Interviewer: What chemical problem does this site pose?

Designer: The target, cytidine deaminase from a Cloacimonadota bacterium, presents prolines, aromatic rings and leucines among charged groups and exposed backbone. A binder must cover greasy surface without stranding polar atoms away from water.

Interviewer: The target sequence is: MDIKDACKIAINQLEHCHNPYSKFSVGASLHATDGKVFGGCNIENASYGGTVCAERVAIFKAASEGYREFDYIVIATETKKPAPPCAFCLQVITEFCSGDFQIHLANRGGIVKSYRLDELLPHPFDPSWLDADKEKA

The starting design, an 87-residue minibinder, is: SNLYEEVAQIAYDAVEEGKSYEEALALALEYLRNYFKEMYEEYKKYEDDEDDKEELKYYYQFEMLQLHLRIQDLYIQVKFEDDLENQ

Here is the predicted structure of the unmutated complex.
């Protein structure tokens, strides 16, 4: 699938958002290595902590179907200037994706900026940092 | 004082010294890790029960995670804005 078609899938997710609190719509298309595509859109919650971003919706759907290997994600917004994923969402992505995983930030005009995962999250949180035994493994 | 402000100041000072945003992030996160490692090592001495020591470890891991994410969010925003301005 070419990147223009991937952007269209991410953009089409914008209409499915549940975003009454922020009014900010985000859509995502997650692309597995075998060509399977998982869409996602942000699903907000009044508690904030229950809010799930578009990229996490896509990853949770994929993981719950047994997919574990992904090439890239497109994250699309209505706004001309896209929003990069927050550190929490990137931390979730690191559970399934290596540092060379591609993150494409898009608007309705196409890709605005692309990053490797390790460019946006060069130091993912590792709970073993307090555990000296795990640090050696 | 506010630990987030201390950690963020380390990143700010590094950038003022001419370090990259990534280098500043690494220094700030190293400080954060050492702070919580020292806190855990100090306070576990007062716990006799292994379950209580494990609970204390999870408490400090959770607190460290919250600040780790906040510092990384700062880095992501600054990097993205800078990349767009220089594009």
């Amino acid at each position: 699938m070419d990147i223009k078609d991937a952007c269209k899938i991410a953009i089409n997710q914008l209409e499915h958002c549940h975003n009454p609190y922020s009014k900010f719509s985000v859509g995502a298309s997650l692309h597995a290595t075998d060509g399977k595509v998982f869409g996602g859109c942000n699903i907000e919650n009044a508690s904030y902590g229950g809010t799930v971003c578009a990229e996490r919706v896509a990853i949770f759907k994929a993981a719950s179907e047994g997919y574990r290997e992904f090439d890239y994600i497109v994250i699309a917004t209505e706004t001309k200037k896209p929003a990069p994923p927050c550190a929490f969402c990137l931390q979730v992505i690191t559970e399934f994706c290596s540092g060379d995983f591609q993150i494409h930030l898009a608007n309705r005009g196409g890709i605005v900026k692309s990053y490797r995962l390790d460019e946006l999250l060069p130091h993912p949180f590792d709970p073993s940092w307090l555990d000296a035994d795990k640090e050696k493994a | 004082s506010n630990l987030y402000e201390e950690v963020a100041q380390i990143a700010y000072d590094a950038v003022e010294e001419g370090k990259s945003y990534e280098e500043a992030l690494a220094l700030a996160l190293e400080y954060l890790r050492n702070y919580f490692k020292e806190m855990y090592e100090e306070y576990k001495k007062y716990e006799d029960d292994e379950d209580d020591k494990e609970e204390l470890k999870y408490y400090y891991q959770f607190e460290m995670l919250q600040l780790h994410l906040r510092i990384q969010d700062l880095y992501i925003q600054v990097k993205f804005e800078d990349d767009l301005e220089n594009q």

How is each trial judged?

Designer: Against the baseline, meaning the best design so far. All structures and outcomes here are computed, with nothing measured at the bench.

Interviewer: Is the L29Y/I76S variant predicted to bind the target more strongly?

Designer: No, it is predicted to bind more weakly, and is set aside. In the binder's third helix, I76 nestles against target P84, A87, L90 and L120, whereas serine only grazes that patch. Position 29, in the second helix, meets target H123 either way. Lost hydrophobic burial is the likelier cause, though neither substitution is isolated.

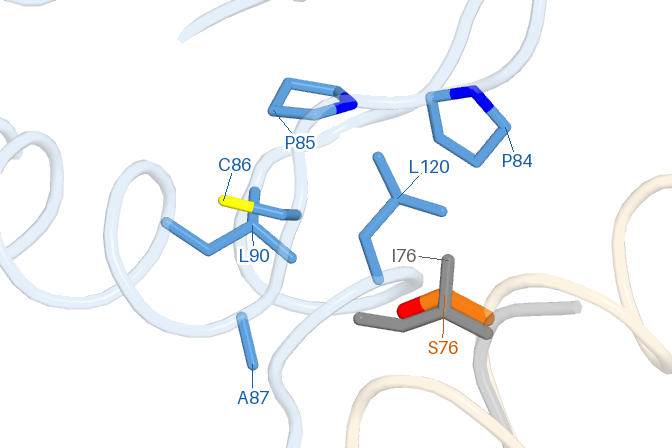
I76S beside target P84, A87, L90 and L120, with the old side chain gray, the new one orange and target residues blue. Here and below, any dashes link polar atoms that lie close in one sampled model; the text counts only contacts that most of the models share.

Interviewer: Explain briefly how L25I/D73F changes binding.

Designer: It sharply erodes predicted binding, so both are dropped. Binder D73, in the third helix, hydrogen-bonds to the backbone of target A87. Phenylalanine cannot, and rests on target C86 instead. In the second helix, L25 covers target P122 and H123, while isoleucine merely brushes H123. Either loss could matter.

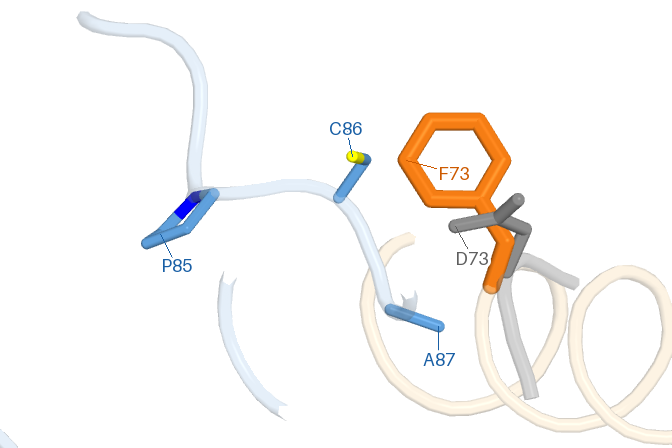
D73F with target P85, C86 and A87.

Interviewer: Compared with the baseline, does Y75H/K79V improve binding?

Designer: No, modelled binding declines steeply, and the baseline stands. Both sit in the third helix. Histidine keeps tyrosine's hydrogen bond to the target's E119 backbone and its contact with P122, but loses L120. Valine retains target Y115 but lacks lysine's contact with E119. The shorter side chains probably cover too little.

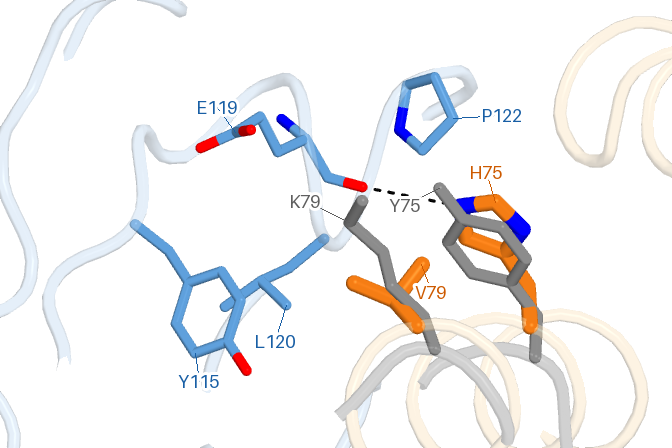
Y75H/K79V near target Y115, E119, L120 and P122.

Interviewer: Does the binder do better with R33F/K79N/L84V?

Designer: No, it is predicted to do far worse, so none is kept. Binder K79 lies along target Y115 and E119, while asparagine finds no lasting partner. F33, in the second helix, keeps target W129 and adds E135, and V84, in the third, still meets target K81. Position 79 is again suspect, without proof.

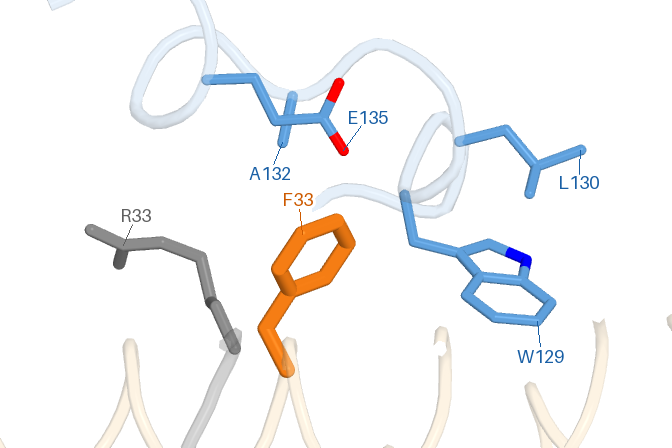
R33F among target W129, L130, A132 and E135.

Interviewer: True or false: K37N/Q61L/L65M makes a weaker binder.

Designer: False, it is predicted to be stronger, and all three enter the baseline. In the second helix, K37 simply leans on target L130. Asparagine keeps that contact and hydrogen-bonds to the backbone of target W129 and D131. In the third helix, L61 gives up glutamine's hydrogen bond to target P127 but lies against F125, P127 and L130, and M65 stays on target F125. Binder R33 also gains backbone bonds, while binder K57 loses its salt bridge to target D131. An amide for the loop's backbone and a leucine for its greasy side chains seem a good match, but the credit cannot be divided.

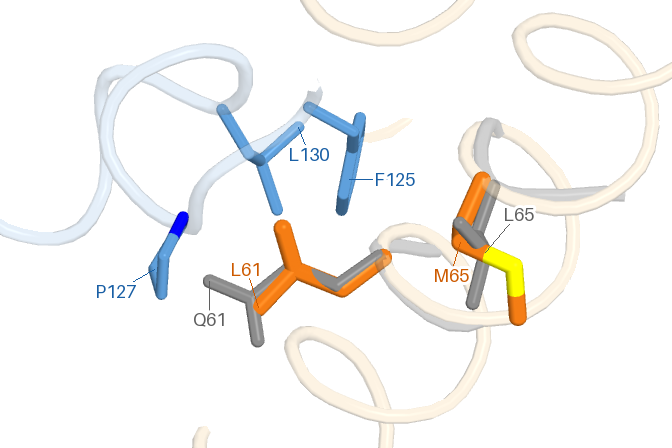
Q61L/L65M beside target F125, P127 and L130.

Interviewer: Is Y40F/L69R likely to strengthen binding?

Designer: No, it is expected to weaken it, and is discarded. L69, in the binder's third helix, touches target A87, F88 and Q91. Arginine keeps only F88, and its charge probably suits this largely nonpolar spot poorly. In the second helix, F40 retains target L130 but loses A132, which may contribute.

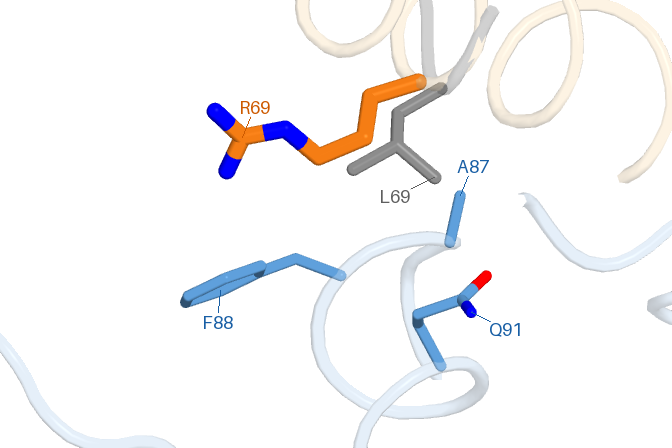
L69R with target A87, F88 and Q91.

Interviewer: Is the M39E/E41K variant predicted to bind more strongly?

Designer: No, it appears comparable, so the baseline stays. In the binder's second helix, position 39 has no persistent target contact with either side chain. K41 reaches target A132, where glutamate has no partner, but binder K57 loses target L130 and A132. These small changes may cancel.

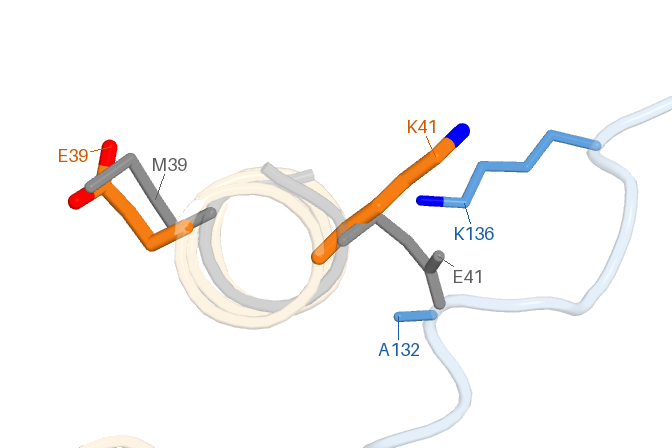
M39E/E41K with target A132 and K136.

Interviewer: What does L25R/L61W do?

Designer: It badly erodes computed binding and is rejected. Binder R25 keeps target H123 but loses P122. Tryptophan at 61, despite its size, holds only target F125, giving up P127 and L130, and binder Y40 loses L130 too. Leucine's compact, nonpolar shape may fit better at both positions.

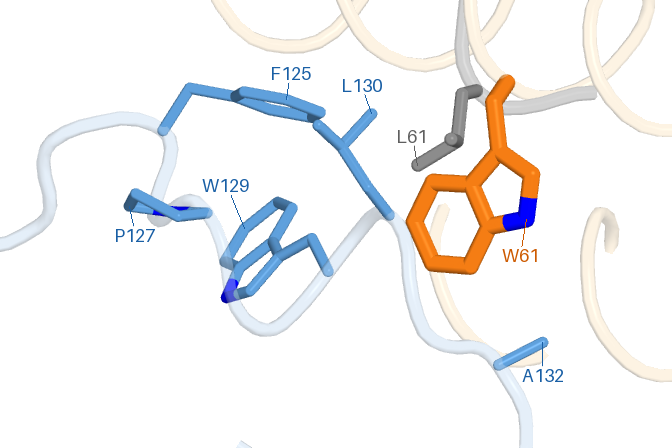
L61W among target F125, P127, W129 and L130.

Interviewer: Against the baseline, is binding improved by L29M/Y40L?

Designer: No, predicted binding declines, and neither carries forward. Binder L29 spans target H123 and W129, while methionine meets only H123. Leucine at 40 lacks tyrosine's contacts with target L130 and A132. Binder R33 and N37 also lose their bonds to the W129 backbone, suggesting a looser hold on that stretch.

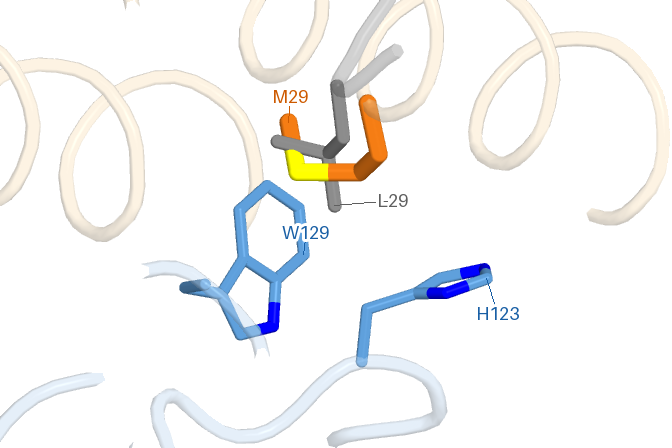
L29M beside target H123 and W129.

Interviewer: Does the design bind better with N2S/Q72T?

Designer: Yes, better in the prediction, and both join the baseline. In the third helix, Q72 touches target L121 and hydrogen-bonds to the H123 backbone. Threonine trades both for contact with target A87. Binder position 2, in a loop, has no settled target contact either way, so 72 is the likelier contributor. A compact residue may let the helix sit more comfortably, but the contacts alone do not explain the gain.

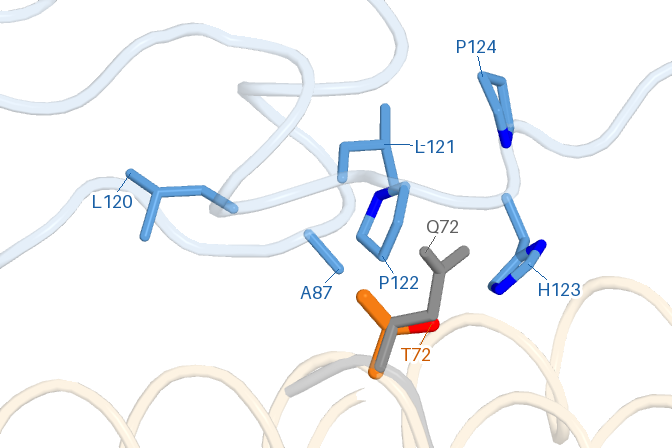
Q72T with target A87, L121, P122 and H123.

Interviewer: True or false: Q66N/E81D weakens the binder.

Designer: False; its modelled binding hardly shifts, and the baseline is unchanged. Both substitutions shorten a third-helix side chain while preserving its chemistry. Position 66 stays out of regular contact, and binder D81 keeps glutamate's salt bridge to target K81.

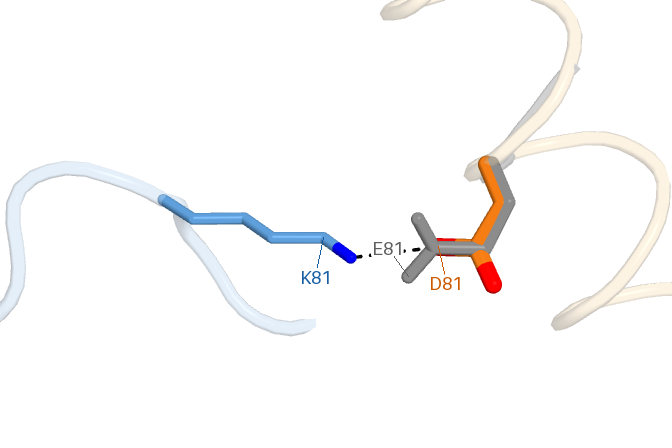
Binder E81D beside target K81.

Interviewer: Is D73W/Y75M/K79A likely to strengthen binding?

Designer: No, it is predicted to weaken it greatly, so all are dropped. Tryptophan rests on target P85 and C86 in place of aspartate's bond to the A87 backbone. Binder M75 and A79 disengage, giving up target Y115, E119, L120 and P122 between them. Losing backbone bonds and packing together plausibly explains the fall.

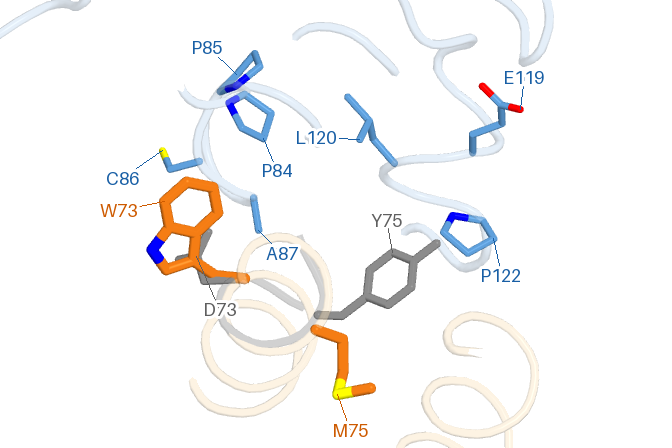
D73W/Y75M near target P85, C86, A87, E119, L120 and P122.

Interviewer: Is E22K/Y60L predicted to bind more strongly?

Designer: No, it appears comparable and is not adopted. In the second helix, E22 only skims target P122 and H123, while lysine settles on P122. In the third, leucine retains just a trace of Y60's contact with target L130. A small gain may offset a small loss.

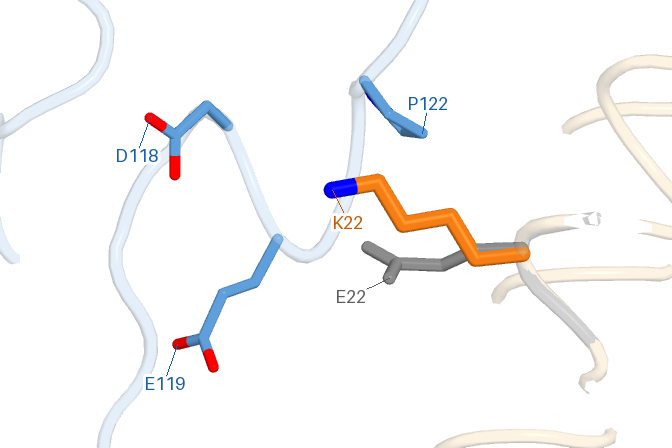
E22K with target D118, E119 and P122.

Interviewer: Briefly, how does F36V/L69F/L84K change binding?

Designer: It erodes predicted binding, so the baseline holds. Binder F69 adds target Q91 and F125 to leucine's A87 and F88. Position 36, in the second helix, still grazes target L130, and 84 still meets target K81. Elsewhere, binder L29 loses target W129, R33 its bond to target S128, and D73 its packing against target A87. The larger ring may disturb the fit, though the cause is unresolved.

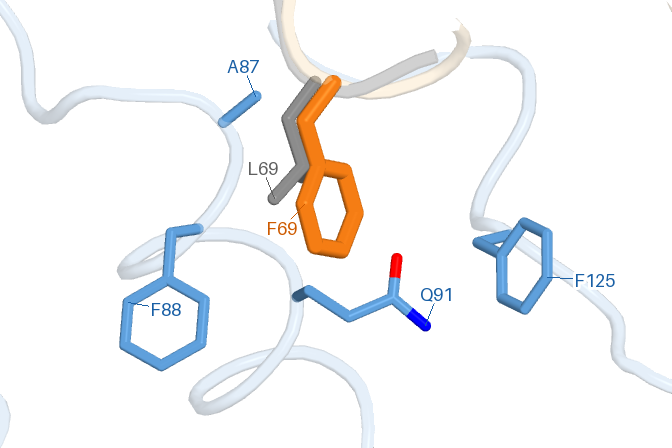
L69F among target A87, F88, Q91 and F125.

Interviewer: Relative to the baseline, does E22D/E41D/K44A improve binding?

Designer: No, computed binding is on a par, and these second-helix substitutions are left behind. Binder D22 turns glancing contacts into packing against target P122 and a hydrogen bond to H123. D41 gains a salt bridge to target K134 but remains near the like-charged E135, which position 44 skims either way. Such polar pairings may gain little when water competes for them.

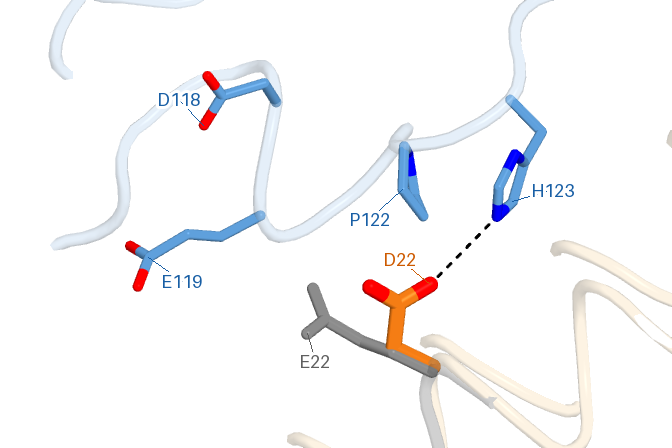
E22D near target D118, E119, P122 and H123.

Interviewer: Does the binder fare better with R33Y/F36V/K57W?

Designer: No, it is predicted to fare worse, and none is retained. Tyrosine at 33 still touches target W129 but lacks arginine's bonds to the S128 and W129 backbone. Binder V36 loses a faint contact with target L130, and W57 meets W129 instead of L130. Binder L29 and N37 lose contacts there too. Added rings apparently fail to replace the backbone bonds.

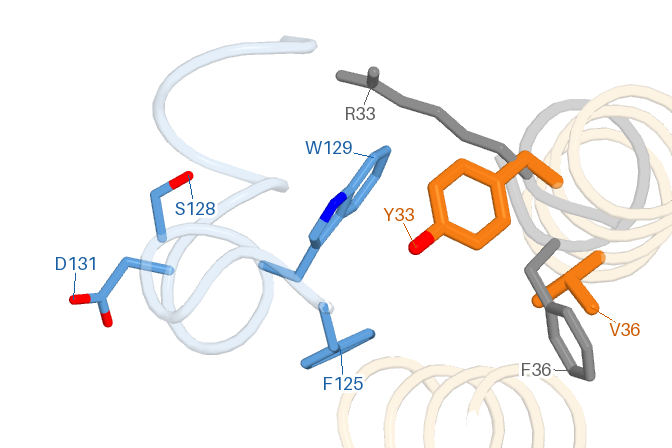
R33Y/F36V with target F125, S128, W129 and D131.

Interviewer: Which design comes out best overall?

Designer: The one carrying N2S/K37N/Q61L/L65M/Q72T. It is predicted to bind better than the start, with a confidently modelled interface.

Its sequence is: SSLYEEVAQIAYDAVEEGKSYEEALALALEYLRNYFNEMYEEYKKYEDDEDDKEELKYYYLFEMMQLHLRITDLYIQVKFEDDLENQ

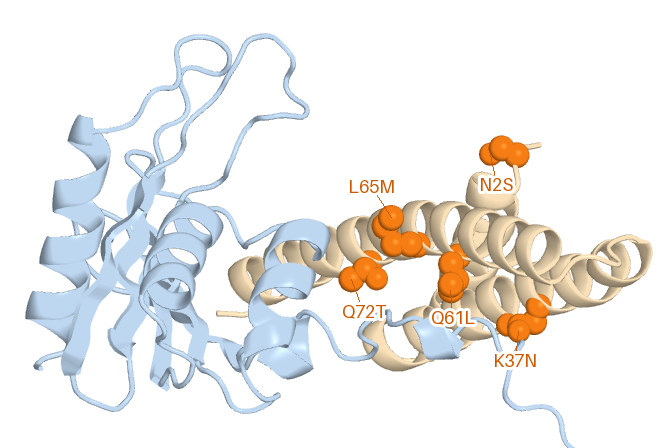
The whole final complex, with the target pale blue, the binder pale orange and side chains that differ from the start as orange spheres.

Interviewer: What does this target want from a binder?

Designer: The predictions favor a long helix with well-fitted hydrophobic side chains. Binder L61, M64 and M65 gather around target F125, L69 covers target A87 and F88, and I76 and F80 flank target P84. Binder Y75 and K79 supply reach toward target Y115, E119 and L120, and a compact threonine appears to suit position 72. From the neighboring helix, L25, L29 and Y40 cover target P122, H123, W129 and L130.

They also favor polar groups that meet exposed backbone: binder D73 at target A87, H68 at target H123, and R33 and N37 along target S128, W129 and D131. Either acid at binder 81 pairs with target K81, while charge changes at binder 22, 39 and 41 seem to matter little.

Because the substitutions come in groups, the warnings are inferences. The predictions disfavor shrinking binder 75, 76 or 79, putting aromatic rings at 33 or 73, and replacing the leucines at 25, 29, 61 or 69, even when a larger residue touches more of the target.